Antibody design against a DUF4259 domain-containing protein

The surface covered by this antibody Fv is a helical patch on a DUF4259 domain-containing protein from Bacillota, where charged and polar side chains mingle with small and branched hydrophobic ones. All structures here are computed, and every shift in binding is a model's prediction of the interface rather than a measurement.

Target sequence: MGTWNAGIFDDDIALDIKAEFDDALAEGMTVKEATKQILESFEDVLEDDEESPIVYLALAALQLEKGEIQKNIKKKALQIIESEQGMERWEEAGAELLVQRKVILNELKRNLVQR

Starting Fv: VH: EVQLQQSGPELVQPGASVKISCKTSGYDFTELTMHWVKQSHGKSLEWIGGINPNTGKTSYKQSFKDKATLTVDKSSSTAYMELNSLTSEDSAVYYCATYSYLYWGQGTLVTVSA VL: DILLTQSPAILSVSPGERVSFSCRASQSIIIALHWFQQRINGSPRLLIEYSDRLASGIPSRFSGSGSGTDFTLTINSVESEDIADYYCQQDYSKPLTFGSGTKLEIK

Modelled complex:
């Protein structure tokens, strides 16, 4: 239910994804396998156009952190950022938070295009 | 490496139309918004509009809404801007830019003369 | 439309000097202010984004600061290759707008 700041993981859904991703890796899964498991576990969230960006942006950030970005995750995250999809909750929270979110997503974009 | 290669200079008569191309390479064309910018001689830069190459959705500065038409061809990774009903006030260098203005084309000089 | 006012129109300095460029917005744009360099016959080149974040490949002698309405670009030791026009640009709201520019000259 909650988003409390502009960071990619300042959201309950994003934190759940991080926890599941980290647990999957700790159990010996590859980044690709952990990603597939998360896409399956969050299928209902992915059906919601306003919430699916949270999943893809979280996965993109996690994969970047591990140095193993998948092309399909990269492309989806970039399209979300460029179309400003899923920004409503930060817009409603105010202009300061919205601009902070844009800064964070711009940084993610720069890192994704570098590889 | 990311490259934006624009079509060459245009010398056109008043009332004509011109279509400027911006061919891209080095990245996935559908991922990033393409922006178009006008620079009149010795003057500041002016945003014309932008196009999302994936969806084709456009936005325009109001003063350019009836002047410019932005399109894309995904198969050739090329963005286009068409300027219609040209007058001497349209004489300028026109740029394409993408990746939040990190990458710019080399510019296309349009000269409208009698 | 958000007006960006750059001052002065021309800065003339000696090599090695510190120089600052001013950009003032007609309303708060928080930190949604970006800086560009344009050398003669060149395309604009992104220097700074979101007020103070140095773009990839830009030398560390460039820096930016400011928030709200007042923004500054600084070159802490000017080099001859820095001869150019400098523009600020906002993307806080559409239409996107640029300042009128400041020309940097080297004595």

Residues are numbered sequentially along each chain, and binder residues are marked VH or VL. Each mutant is compared with the parent sequence, meaning the best design so far.

Problem: What happens with VL Y50→K, in CDR-L2?

Solution: The predicted effect is negative. The tyrosine lies against target V103 and N106, whereas the lysine forms a salt bridge with target E40 in a different binding pose. The new charge pair apparently cannot make up for the original fit, and the tyrosine stays.

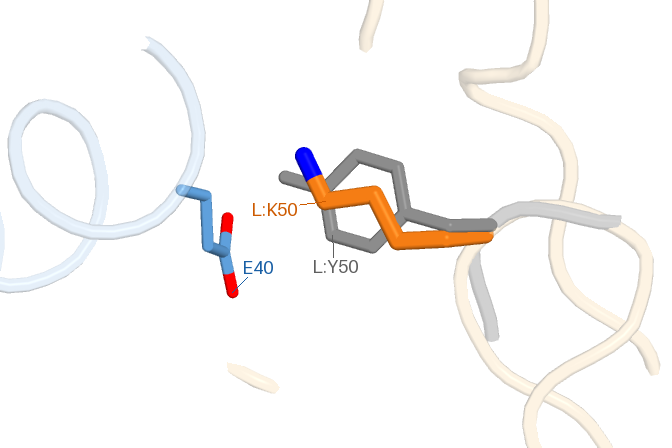
VL Y50→K near target E40, with the old binder laid onto the new pose; close-ups show the old side chain in gray, the new in orange and target residues in blue. These views use one predicted model apiece and draw its polar contacts as dashes; the text counts only contacts that most of the models share.

Problem: How does VL Y50→V fare at the same position?

Solution: It ranks far worse, and the model finds no reliable placement for the Fv. Valine is hydrophobic but short, and probably cannot replace the broad ring covering target V103 and N106. The change is dropped.

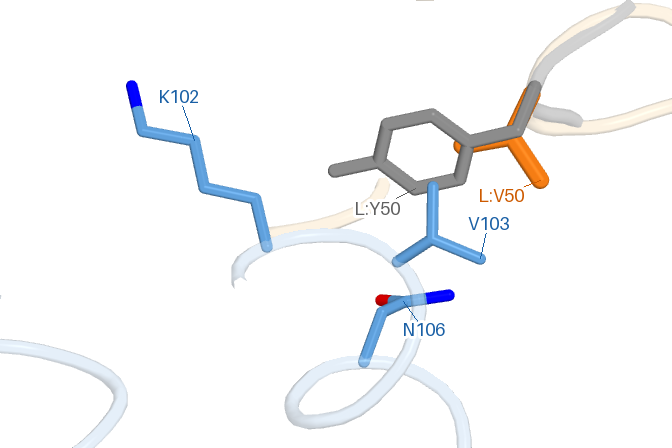
VL Y50→V laid onto the earlier design's pose, with target K102, V103 and N106.

Problem: What about VH L102→W, in CDR-H3, together with VL Y50→Q?

Solution: This mutant scores far below the parent sequence and is set aside. The Fv adopts another pose, where the glutamine hydrogen-bonds to target E40 instead of resting on V103 and N106. The tryptophan makes no lasting contact, although the leucine lay against target R110. This mutant alone cannot tell us which change is responsible.

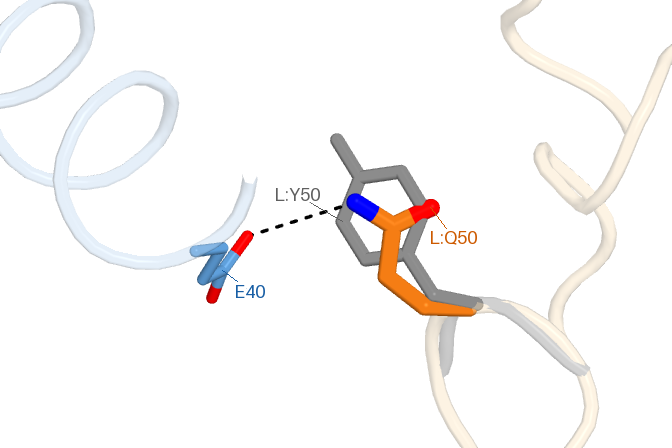
VL Y50→Q near target E40, with the old binder laid onto the new pose.

Problem: How does VH S100→D, in CDR-H3, compare?

Solution: It ranks about the same, so serine stays. A hydrogen bond to target K109 gives way to packing and a salt bridge with R110. Elsewhere, VH D28 gains target K74 and V113, and VH N52 bonds to target E82. However, VH Y99 loses its backbone bond to R110 and its contact with V113, and VL E49 loses its bond to target N106. Gains and losses seem to cancel.

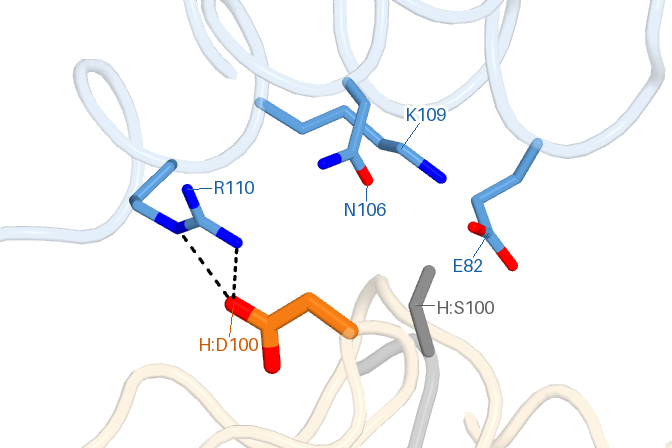
VH S100→D with target E82, N106, K109 and R110.

Problem: What does VH T33→R do in CDR-H1?

Solution: The predicted effect is neutral, and the change is not kept. Threonine hydrogen-bonds to target E82 through both its backbone and its side chain. Arginine keeps the backbone bond and rests against E82, but forms no salt bridge. Placing opposite charges near each other does not guarantee that they pair.

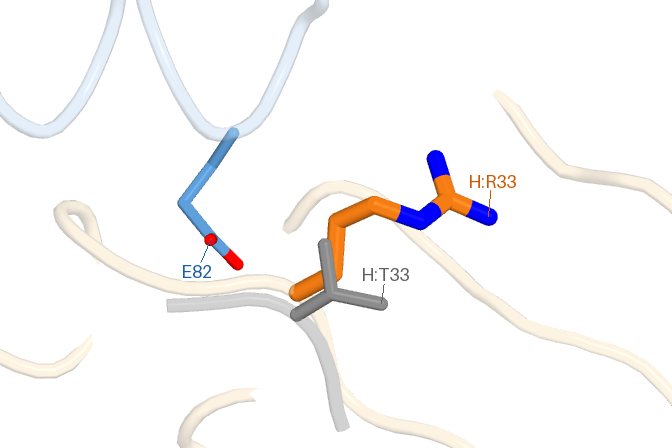
VH T33→R beside target E82.

Problem: Where does a mutant with VH E31→D, in CDR-H1, and VL R53→Q, in CDR-L2, rank?

Solution: It scores level with the parent sequence, which stays in place. The shorter aspartate retains the contact with target L78 and adds a salt bridge to K75. The glutamine gives up arginine's packing on target V103 and reduces its salt bridge with E107 to a hydrogen bond. These effects may offset each other, or both may be small.

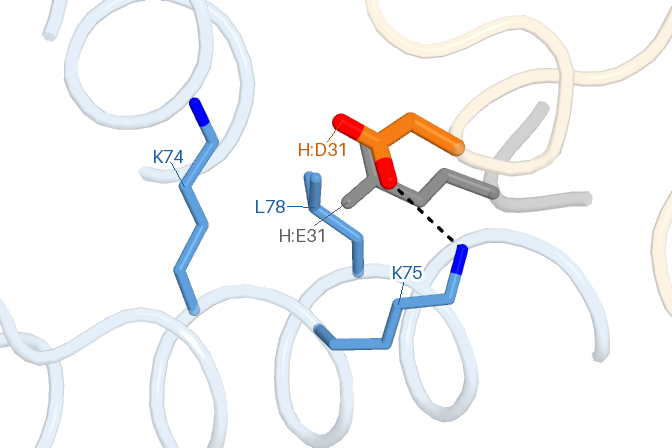
VH E31→D with target K74, K75 and L78.

Problem: What follows from VH S100→P, in CDR-H3?

Solution: The predicted effect is strongly negative, with no trustworthy pose, so the mutant is discarded. Serine's hydrogen bond to target K109 is unlikely to be the whole explanation, since aspartate loses it without penalty. Proline also restricts the backbone and removes its amide hydrogen, which may distort the loop.

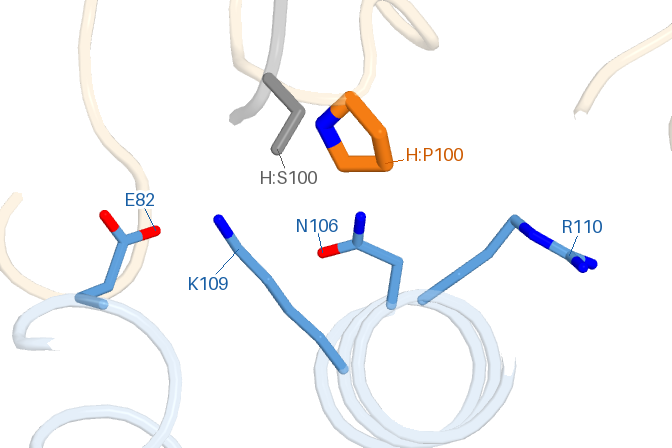
VH S100→P with target E82, N106, K109 and R110.

Problem: How does the design respond to VL I30→W, in CDR-L1?

Solution: It ranks far worse, and isoleucine stays. That side chain nestles against target A95, E96 and V99, while the tryptophan mutant cannot be placed with confidence. The large, rigid ring is plausibly too bulky for this spot.

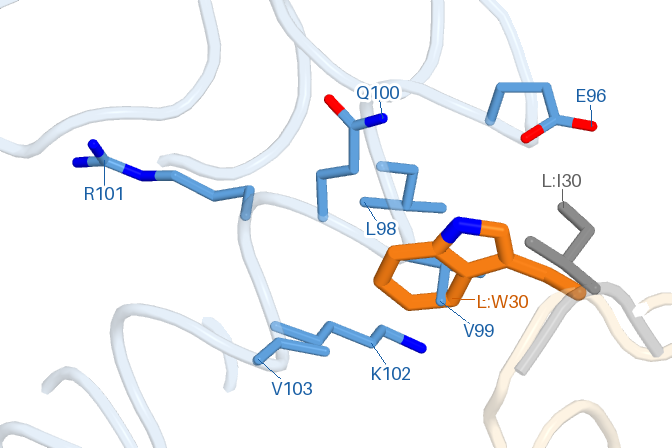
VL I30→W laid onto the earlier design's pose, with target E96 and L98 through V103.

Problem: What does VH L102→W, in CDR-H3, do on its own?

Solution: The ranking is essentially unchanged, and leucine is retained. Tryptophan lies against target R110 just as leucine does, so there seems to be room for a ring but no reward for it. This points to VL Y50→Q as the likely cause of the drop when the two are combined.

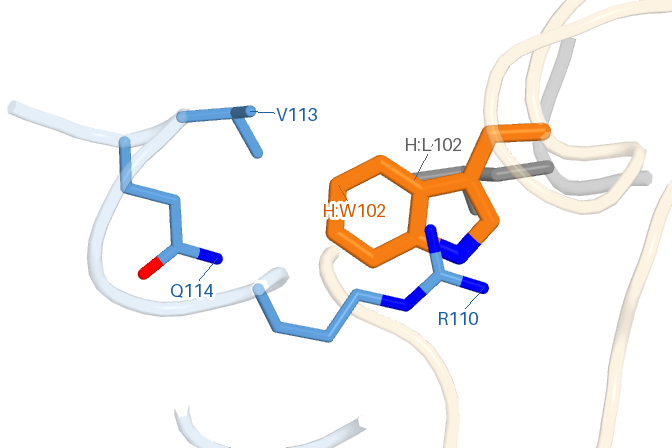
VH L102→W with target R110, V113 and Q114.

Problem: What comes of VH D28→Q, in CDR-H1?

Solution: The mutant scores far below the parent sequence and is not carried forward. Aspartate forms a salt bridge with target K75, and with neutral glutamine the model settles on no dependable pose. The charge pair may help anchor this end of the interface, though the longer side chain could also matter.

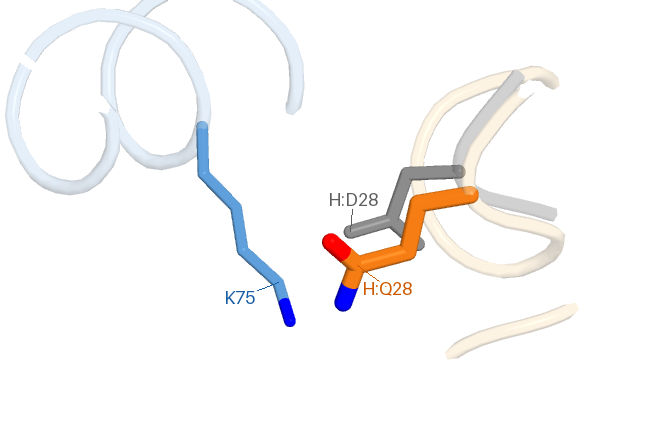
VH D28→Q laid onto the earlier design's pose, with target K75.

Problem: How do VH L102→Y, in CDR-H3, and VL I30→P, in CDR-L1, fare together?

Solution: The pair ranks far worse and is dropped. The original residues touch target R110 and the A95, E96 and V99 patch, respectively, but the mutant's placement is too uncertain to assign contacts. Because VH position 102 accepts tryptophan, proline is the likelier cause, although neither change is tested alone.

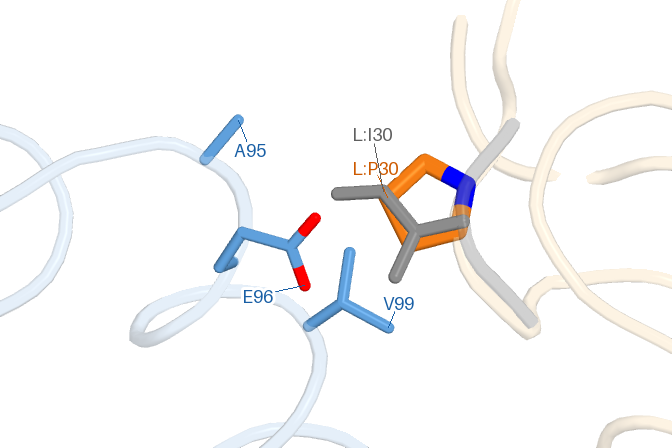
VL I30→P laid onto the earlier design's pose, with target A95, E96 and V99.

Problem: What is the effect of VH T33→N, in CDR-H1?

Solution: The predicted effect is positive, and this mutant becomes the parent sequence. The binder's backbone bond to target E82 remains. In place of threonine's side-chain bond, asparagine hydrogen-bonds to the backbone of E82 and also packs against that residue. A compact amide may fit well here, though the contacts alone do not establish why.

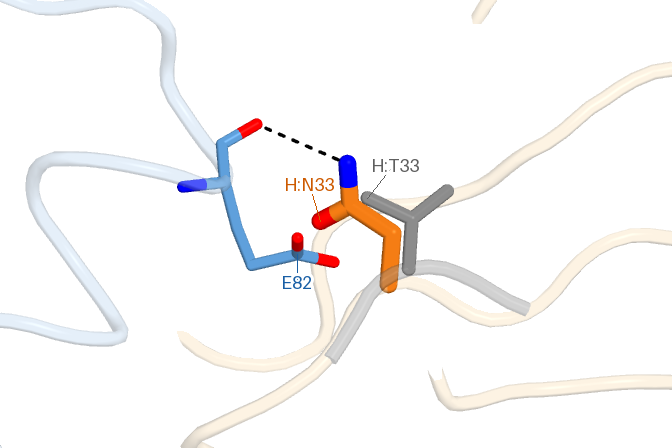
VH T33→N beside target E82.

Problem: How does VH T55→N, in CDR-H2, compare?

Solution: It ranks about the same, so threonine stays. Neither residue makes persistent contact with the target. The salt bridge between VL R53 and target E107 disappears at no evident cost, suggesting that it contributes little.

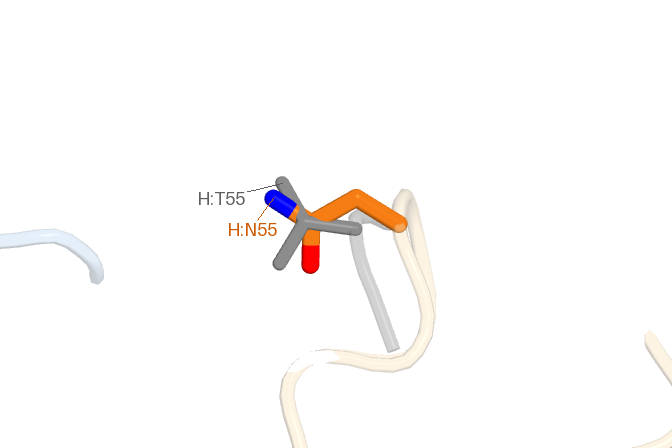
VH T55→N, with no target residue close enough to be drawn.

Problem: What happens with VL I30→V, in CDR-L1, plus VL S56→R, in CDR-L2?

Solution: The predicted effect is neutral, and neither is kept. The smaller valine holds on to target A95 and V99 but loses E96. Arginine reaches target Q114, where serine had no stable contact. A compact branched side chain seems adequate at VL position 30, though the arginine could be masking a loss.

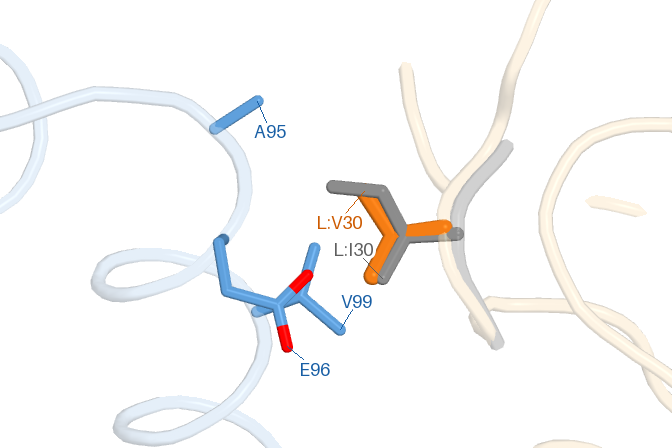
VL I30→V with target A95, E96 and V99.

Problem: Where does VH N33→I, in CDR-H1, land?

Solution: It scores on a par with the parent sequence, so asparagine stays. Isoleucine keeps its own backbone bond to target E82 and the packing, but cannot offer a side-chain hydrogen bond. That bond therefore seems dispensable. Packing alone does not explain asparagine's advantage over threonine either, because arginine also packs there without a gain.

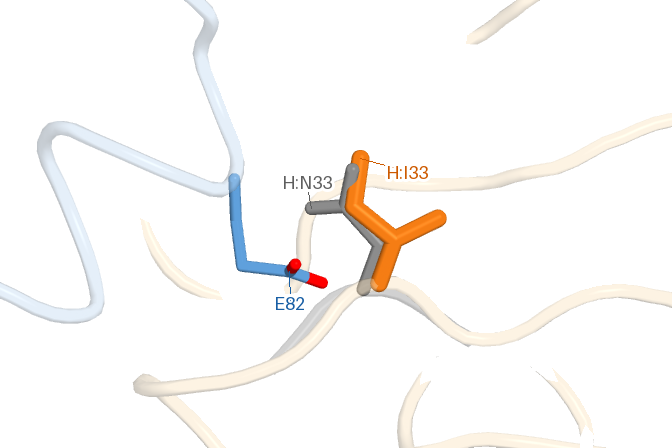
VH N33→I beside target E82.

Problem: What results from VH E31→D, in CDR-H1, combined with VH N54→F, in CDR-H2?

Solution: The mutant ranks better, and both changes enter the parent sequence. Glutamate only lies against target K75 and L78, while aspartate forms a salt bridge with K75 and keeps L78. Asparagine grazes target Q79, whereas phenylalanine lays its broad ring against it. VH S100 also gains a hydrogen bond to target N106, and VH L32 loses contact with target E82. Either change could contribute, and since neither is tested alone, the credit belongs to the pair.

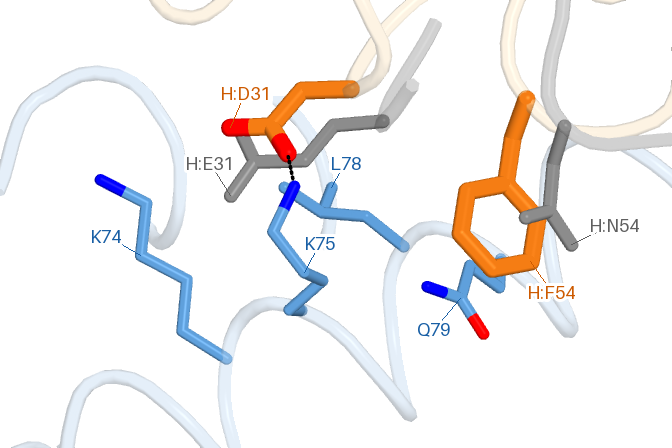
VH E31→D and VH N54→F with target K74, K75, L78 and Q79.

Problem: How do VH T30→E, in CDR-H1, and VL Y92→F, in CDR-L3, fare together?

Solution: They leave the ranking about where it was and are not kept. Threonine hydrogen-bonds to target K75, but glutamate only brushes it, perhaps because VH D28 and D31 already pair with that lysine. Phenylalanine covers target A95 and V99 as tyrosine does, suggesting that the hydroxyl adds little.

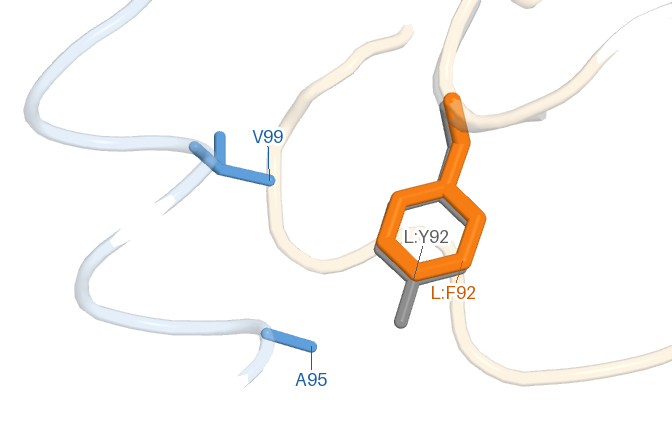
VL Y92→F with target A95 and V99.

The best design overall carries VH E31→D, T33→N and N54→F, with VL unchanged. It ranks far better than the starting Fv, and its interface is predicted with confidence.

Final Fv: VH: EVQLQQSGPELVQPGASVKISCKTSGYDFTDLNMHWVKQSHGKSLEWIGGINPFTGKTSYKQSFKDKATLTVDKSSSTAYMELNSLTSEDSAVYYCATYSYLYWGQGTLVTVSA VL: DILLTQSPAILSVSPGERVSFSCRASQSIIIALHWFQQRINGSPRLLIEYSDRLASGIPSRFSGSGSGTDFTLTINSVESEDIADYYCQQDYSKPLTFGSGTKLEIK

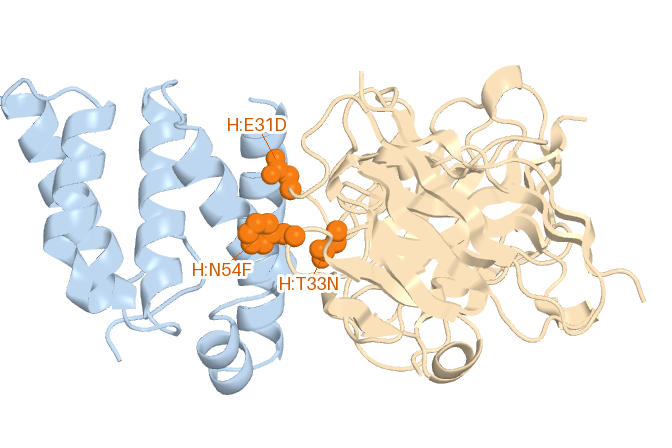
The whole final complex, with the target in pale blue, the binder in pale orange and side chains that differ from the start as orange spheres.

What, then, does this target want? Around target K75, the predictions favor short acidic side chains: VH D28, and VH D31 as part of a pair with the aromatic VH F54 against target Q79. Another acid at VH position 30 shows no benefit. Target E82 takes a backbone hydrogen bond from VH position 33 with every residue tried, and asparagine or isoleucine ranks best there.

Along target N106, K109, R110 and V113, the modelled interface rests on packing from VH L32, Y99 and L102, hydrogen bonds from VH Y99 and S100, and the acidic framework residue VL E49. VH position 100 accepts serine or aspartate, and position 102 leucine or tryptophan. On the more hydrophobic stretch, the predictions favor tyrosine at VL position 50 over target V103 and N106, and a compact branched residue at VL position 30, joined by VL I31 and an aromatic ring at VL position 92 around target V99.

They disfavor replacing VL Y50 with lysine, valine or probably glutamine, turning VH D28 into glutamine, crowding VL position 30 with tryptophan, and putting proline at VH position 100 or, less certainly, VL position 30. A new salt bridge is not enough to raise predicted binding when established contacts are lost along the way.